The starting design is an antibody Fv against the yeast protein HMF1, and it sits mainly on one exposed loop of the target. All structures and changes in binding described here come from computation, not measurement.

Target sequence: MKQVTWEQVGQKFNPILSPAYISNGLVLSSGSVGVRSDGVVAETAAEQTTLAIENMKTVLEKSGSNLNKVVKVLLFITDEKDSKVVNEVYHKYFPHSPARSCVIVKFPSTSLKVELECVAEVV

Starting design: VH: QVQLVQSGAEVKKPGASVKVSCKAFGYTFTKGSIHWVRQAPGQGLEWVGWILPELGMPNYAQKFQGRVTMTRDTSISTAYMELSRLRSDDTAVYYCARYAPGGKFSVIWGQGTMVTVSS VL: DIQMTQSPSSVSASVGDRVTIACRASESVYKYLNWYQQRPGKAPQLLIYAATSLRSGVPSRFSGSGSGTDFTLTINSLQPEDFATYYCQQTLSVPNTFGGGTKLEIK

A model of the two together, with the target as the first chain:
């Protein structure tokens, strides 16, 4: 197994977790949220979904993969009313329909509406 | 009206520390991020780091890692930047800036704090 | 770290001129790029975010273009208040680096 480091993905070091691990030809990613590198959280669920997936895309590309290789997604949202708009954005990025669970949760930050994590194949 | 008001100018000797404050008015302090940017006399802008006031989570440029500490006190809507082991090339105006969330993105700057490091 | 290179470092122009300022990133920053104006003795002010989006209240003579690595700030019909230093900043990754600046001077 191989750790993907925060330095490799251009993000702040966190001693508790890694942005991803590579094992047996798979990238196993941590959750991505709709936060910009300037610290700004996108306001709407649609915008947060777009940004979270773009952040995930960066992690995958730095890990030797890409969004087209995603086979499993965990989707976390805070409000069931957002489900339709989140799925509309999501489908544009994942037209190949990877295996997925979606659950309603609370996040430590009250600004967060969406988080995704994934498993992808190494390219 | 959104405003950031910074603490006054400081004169320090090499090896000392300085702590600059940035008090926010006119918006919910926990919304958005507070960036710190410095500008040495006659020079360009240099990014130092940012803090997320809601969670107190900072992010620093590697150049300053180990010398800079960014904190906040949400009860008084104030962010702080402390820079330790000062040297003469730390002489600069230090700005705080709020990167605002919202339908229209915005950046609002404090007035700047001159920090002079001289022996 | 992503390096941001601005050119030219200074430019002389007259009121009414069209001025372009370039900013190049050492690797793609997609559209995560801001432009700032700084008048002498003042804090910077945001002009453009997301490479092309004009901040509310900024005159329409300012425009931004580009994506990826190559970006341009354009000022059409230069006004006396536009003589300042202009900075680009990428916000794709930490550190959120600035370009070296372009000083716009009256001819």
């Amino acid at each position: 197994m191989k750790q993907v480091t925060w330095e490799q993905v251009g993000q702040k070091f966190n001693p508790i977790l890694s942005p991803a691990y590579i094992s047996n030809g798979l990238v196993l990613s941590s959750g991505s949220v709709g936060v910009r590198s300037d610290g700004v959280v996108a306001e709407t669920a649609a915008e947060q979904t777009t940004l979270a997936i773009e952040n995930m895309k960066t992690v995958l590309e730095k890990s030797g993969s890409n969004l087209n290789k995603v086979v499993k997604v965990l989707l976390f949202i805070t409000d069931e009313k957002d489900s339709k708009v989140v799925n509309e954005v999501y489908h544009k990025y994942f037209p190949h329909s990877p295996a997925r669970s979606c659950v309603i949760v609370k996040f430590p930050s009250t600004s967060l509406k969406v988080e995704l994590e994934c498993v992808a194949e190494v390219v | 009206q959104v405003q950031l008001v910074q603490s006054g100018a400081e004169v320090k000797k090499p090896g000392a520390s300085v702590k600059v404050s940035c008090k926010a008015f006119g918006y919910t302090f926990t919304k958005g991020s507070i960036h710190w940017v410095r500008q040495a006399p006659g020079q360009g802008l240099e990014w130092v780091g940012w803090i997320l006031p809601e969670l107190g989570m900072p992010n620093y440029a590697q150049k300053f890692q180990g010398r800079v500490t960014m904190t906040r006190d949400t009860s008084i809507s104030t962010a702080y930047m402390e820079l330790s082991r000062l040297r003469s090339d730390d002489t600069a105006v230090y700005y705080c800036a709020r990167y605002a969330p919202g339908g229209k993105f915005s950046v609002i700057w404090g007035q700047g704090t001159m920090v002079t490091v001289s022996s | 770290d992503i390096q941001m290179t601005q050119s030219p470092s200074s430019v002389s122009a007259s009121v009414g001129d069209r001025v372009t300022i370039a900013c190049r990133a050492s690797e793609s920053v997609y559209k995560y790029l801001n432009w700032y104006q700084q008048r002498p003795g003042k804090a910077p002010q945001l002009l453009i975010y997301a490479a092309t989006s004009l901040r509310s209240g900024v005159p329409s003579r300012f425009s931004g273009s580009g994506s990826g690595t190559d970006f341009t700030l354009t000022i059409n019909s230069l006004q006396p208040e536009d003589f300042a230093t202009y900075y680009c900043q990428q916000t794709l990754s930490v550190p959120n680096t600035f370009g070296g600046g372009t000083k716009l001077e009256i001819k």

Numbering runs sequentially along each chain. Heavy Ser33, His35 and Trp50 hydrogen bond to the target backbone at Ser37 and Asp38, while light residues 91 to 93 and Asn96 also bond to target Ser37. Heavy Tyr99 and Phe105 rest against target Asp38 and Arg36, respectively. Farther out, heavy Glu54 reaches target Ser109 and Thr110, and heavy Pro58 and Asn59 meet target Lys12. Each round compares a mutation with the parent, the best design so far.

## Round 1: light Asn96Met

Predicted binding by the light Asn96Met variant trails that of the parent. In CDR-L3, the asparagine hydrogen bonds to target Ser37, whereas the methionine variant has no reliable modelled placement. A longer, nonpolar side chain probably suits this polar spot poorly, and asparagine stays.

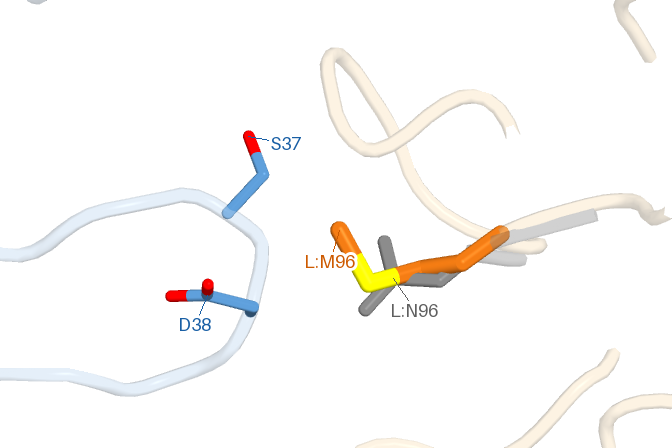
Light Asn96Met, with the old side chain in gray, the new one in orange, and target Ser37 and Asp38 in blue. Each close-up shows one of several predicted models, with close polar atoms joined by dashes; the text goes by what most predictions agree on, which may be fewer bonds.

## Round 2: heavy Asn59Asp

The sequence containing heavy Asn59Asp is predicted to bind more loosely. This CDR-H2 asparagine lies against target Lys12, so a negative charge might seem welcome. Yet the variant cannot be placed with confidence, and the contacts do not explain the loss. The parent stands.

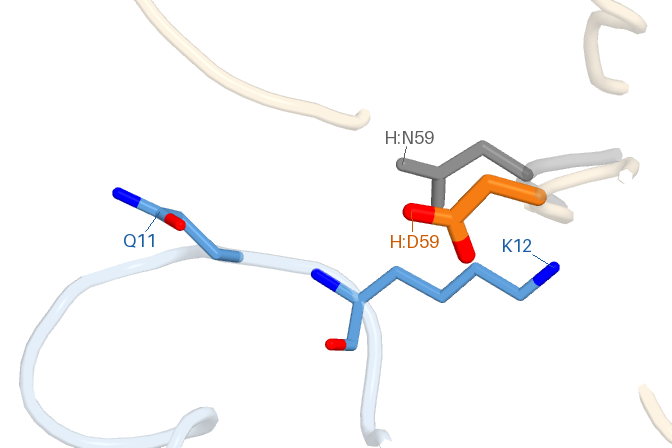
Heavy Asn59Asp, overlaid on the parent's pose, beside target Gln11 and Lys12.

## Round 3: heavy Leu52Asn

Taken alone, heavy Leu52Asn is expected to tighten binding. The CDR-H2 leucine simply rests on target Gly39, while asparagine hydrogen bonds to that residue's backbone. Glycine leaves its backbone accessible, which likely favors a small polar partner. Light Asn96 loses its bond to target Ser37, but the variant still becomes the parent.

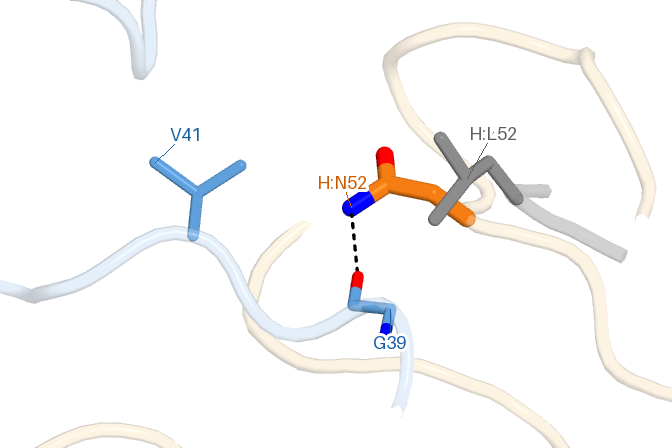
Heavy Leu52Asn beside target Gly39 and Val41.

## Round 4: heavy Trp50Ser

The heavy Trp50Ser variant is predicted to show far weaker binding than the parent. This CDR-H2 tryptophan spans target Ser37, Asp38 and Gly39 and hydrogen bonds to the Ser37 backbone. Serine is probably too small to do either job, and no convincing bound arrangement emerges. Tryptophan is kept.

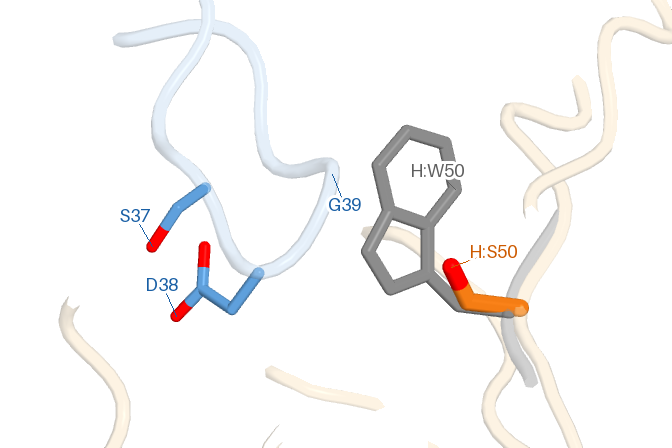
Heavy Trp50Ser, overlaid on the parent's pose, with target Ser37, Asp38 and Gly39.

## Round 5: heavy Pro101Leu

The heavy Pro101Leu variant gains predicted affinity. In CDR-H3, proline only grazes target Val40, Val41 and Glu43, whereas leucine settles against target Arg36, Val40 and Glu43. The backbone of heavy Gly103 also gains a hydrogen bond to target Glu43, although heavy Tyr99 leaves target Asp38. Leucine's longer reach plausibly fills unused space, and the mutation carries forward.

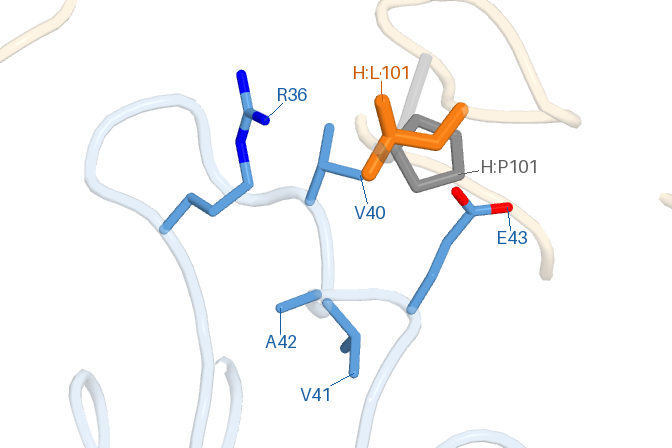
Heavy Pro101Leu with target Arg36 and Val40 through Glu43.

## Round 6: heavy Glu54His

With heavy Glu54His, the modelled binder greatly underperforms the parent. The CDR-H2 glutamate hydrogen bonds to target Ser109 and Ser111 and to the backbone of Thr110 and Ser111. With histidine, the binder's position becomes uncertain. A carboxylate can accept bonds from hydroxyls and backbone amides together, which histidine probably cannot match here. Glutamate stays.

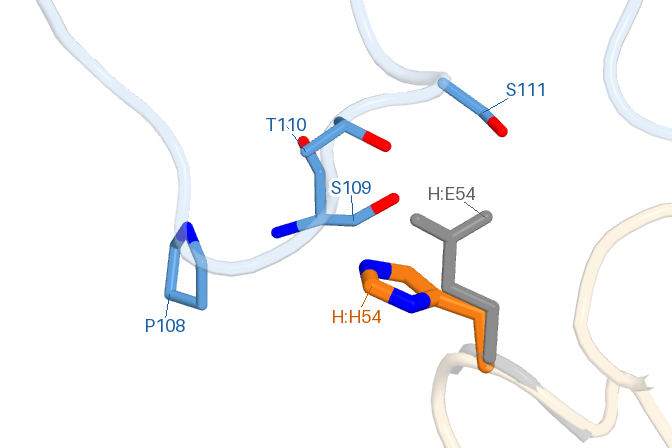
Heavy Glu54His, overlaid on the parent's pose, with target Pro108 through Ser111.

## Round 7: heavy Gly103Asn

Computed binding by the heavy Gly103Asn variant falls far behind that of the parent. The CDR-H3 glycine bonds through its backbone to target Glu43, but asparagine makes no lasting target contact. Heavy Met57 also loses its packing against target Val35. The loop may need a backbone shape that glycine adopts more easily, and the mutation is dropped.

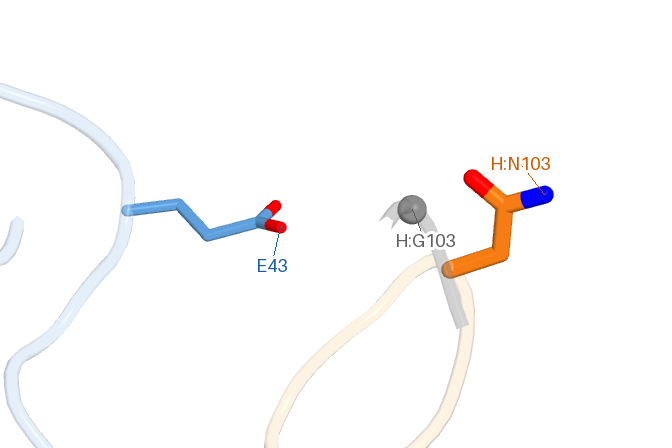
Heavy Gly103Asn near target Glu43.

## Round 8: heavy Leu55Phe

The sequence containing heavy Leu55Phe is expected to hold the target more loosely. In CDR-H2, leucine touches target Leu112, while phenylalanine meets target Val41 and Ser109 instead. Heavy Met57, Leu101 and Gly103 lose their respective contacts with target Val35, Val40 and Glu43. The larger ring seems to disturb the wider fit, and leucine remains.

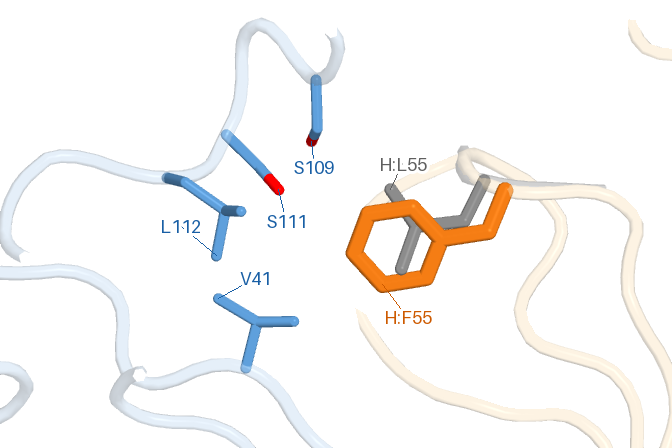
Heavy Leu55Phe, with the parent overlaid on the variant's pose, near target Val41, Ser109, Ser111 and Leu112.

## Round 9: light Thr91Leu

On its own, light Thr91Leu is predicted to leave binding about as tight as the parent's. The CDR-L3 threonine leans on target Asp38, whereas leucine bonds through its backbone to target Ser37. Meanwhile, light Asn96 loses the bond it makes to the target Ser37 backbone in the current parent. These changes may roughly cancel, and threonine is retained.

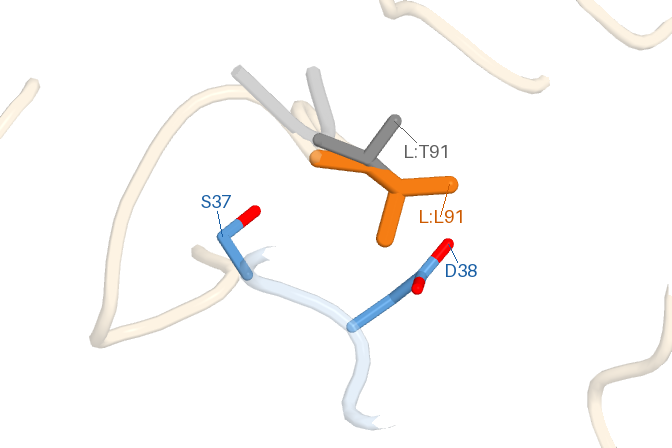
Light Thr91Leu beside target Ser37 and Asp38.

## Round 10: light Asn96Tyr

The light Asn96Tyr variant is expected to show much weaker binding than the parent. Asparagine bonds to the backbone of target Ser37, and with tyrosine the model finds no dependable fit. Together with the methionine result, this suggests that the site needs a compact polar side chain. Asparagine stays again.

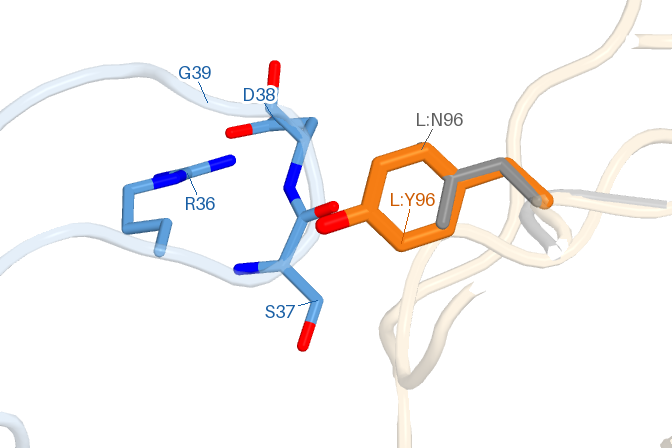
Light Asn96Tyr, overlaid on the parent's pose, with target Arg36 through Gly39.

## Round 11: heavy Asn52Asp

The heavy Asn52Asp variant loses a great deal of predicted affinity. The parent's asparagine bonds to the backbone of target Gly39, while the aspartate variant has no trustworthy placement. Aspartate is similar in size but cannot donate a side-chain hydrogen bond, and it adds a negative charge. Either difference could be responsible, and the parent is unchanged.

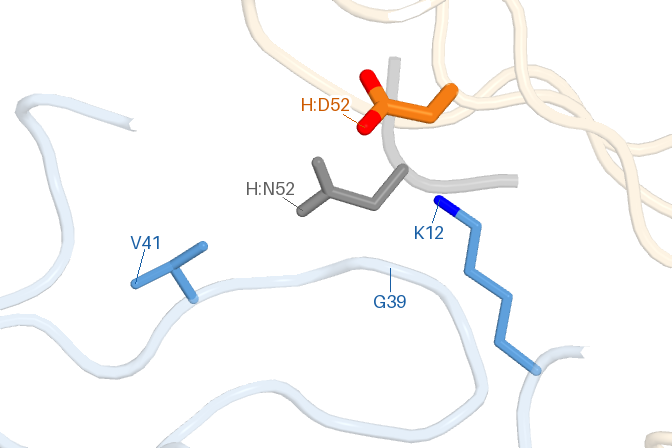
Heavy Asn52Asp with target Lys12, Gly39 and Val41.

## Round 12: heavy Leu101Ser

With heavy Leu101Ser, the binder is predicted to underperform the parent. Leucine lies against target Arg36, Val40 and Glu43, but serine only brushes these and Val41. Heavy Tyr99 regains target Asp38, apparently without making up the difference. Like proline, serine seems too short to cover this patch, so leucine is kept.

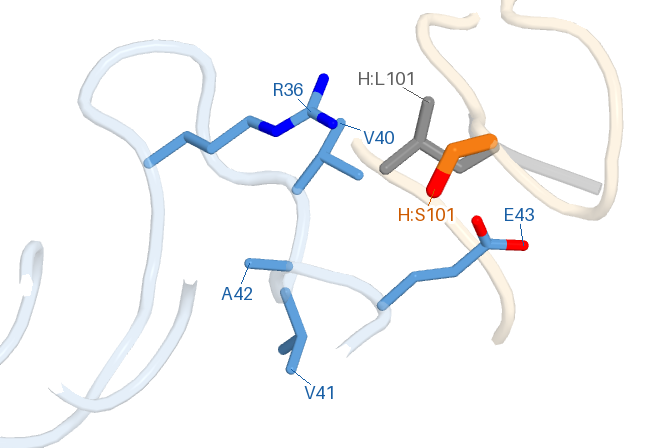
Heavy Leu101Ser with target Arg36 and Val40 through Glu43.

## Round 13: heavy Asn52Phe

Predicted binding by the heavy Asn52Phe variant trails the parent's by a wide margin. The ring trades the bond to target Gly39 for packing against target Val41. Heavy Tyr99 gains contact with target Asp38, and light Asn96 with target Ser37 and Asp38. However, heavy Leu55, Met57 and Leu101 come away from target Leu112, Val35 and Val40, respectively. Extra bulk probably unseats these hydrophobic contacts, and asparagine remains.

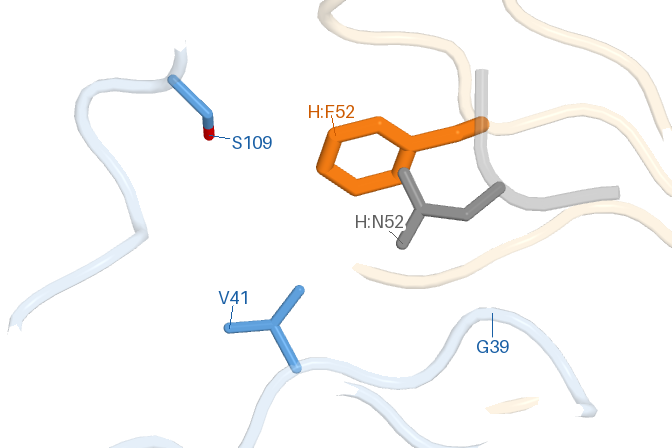
Heavy Asn52Phe near target Gly39, Val41 and Ser109.

## Round 14: heavy Pro58Glu

The sequence containing heavy Pro58Glu is predicted to bind more tightly. The parent's CDR-H2 proline rests against target Lys12, and glutamate keeps that contact while adding a salt bridge, the likely source of the gain. Light Asn96 also shifts its bond from the backbone of target Ser37 to the side chain. The mutation is kept.

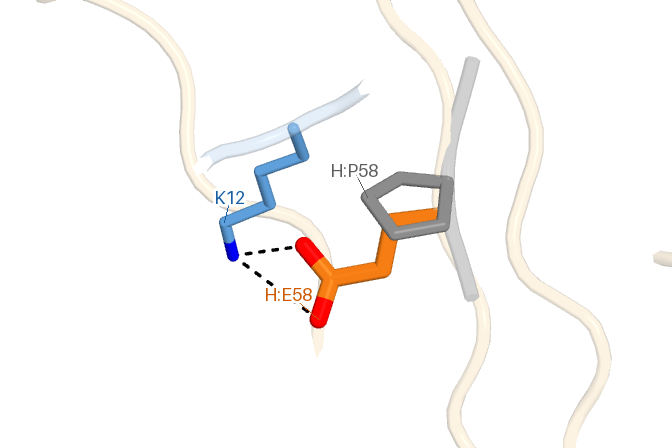
Heavy Pro58Glu beside target Lys12.

## What the predictions favor

The best design overall combines heavy Leu52Asn, Pro101Leu and Pro58Glu. Its predicted binding is far better than the starting design's, and its interface is modelled with confidence.

Final design: VH: QVQLVQSGAEVKKPGASVKVSCKAFGYTFTKGSIHWVRQAPGQGLEWVGWINPELGMENYAQKFQGRVTMTRDTSISTAYMELSRLRSDDTAVYYCARYALGGKFSVIWGQGTMVTVSS VL: DIQMTQSPSSVSASVGDRVTIACRASESVYKYLNWYQQRPGKAPQLLIYAATSLRSGVPSRFSGSGSGTDFTLTINSLQPEDFATYYCQQTLSVPNTFGGGTKLEIK

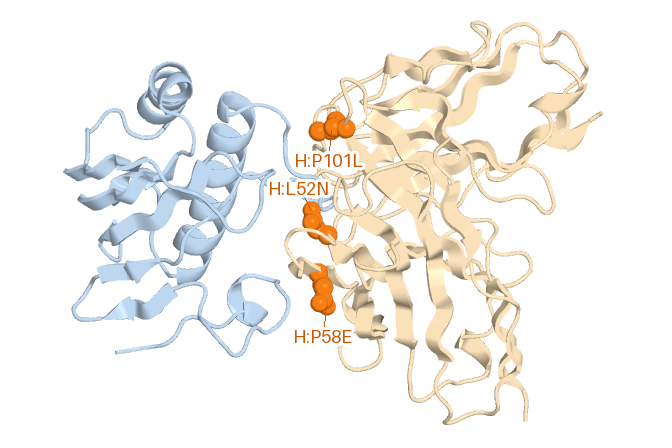
The final complex, with the target in pale blue, the binder in pale orange, and side chains that differ from the start as orange spheres.

The predictions favor a binder that grips the backbone of the target loop from Ser37 to Gly39. That means a broad aromatic at heavy 50 and compact, neutral amides at heavy 52 and light 96, supported by hydrogen bonds from heavy Ser33, heavy His35 and the CDR-L3 backbone. Light 91 is more forgiving, accepting threonine or leucine.

Around this core, they favor leucine at heavy 101 to cover target Arg36, Val40 and Glu43, glycine at heavy 103, and leucine at heavy 55 against target Leu112. Glutamate suits heavy 54, facing target Ser109 to Ser111, and heavy 58, facing target Lys12.

Negative charge needs precise placement, since aspartate at heavy 52 or 59 lowers predicted affinity. The models also argue against extra bulk at heavy 52, 55 and 103 or light 96, histidine at heavy 54, and small side chains at heavy 50 and 101.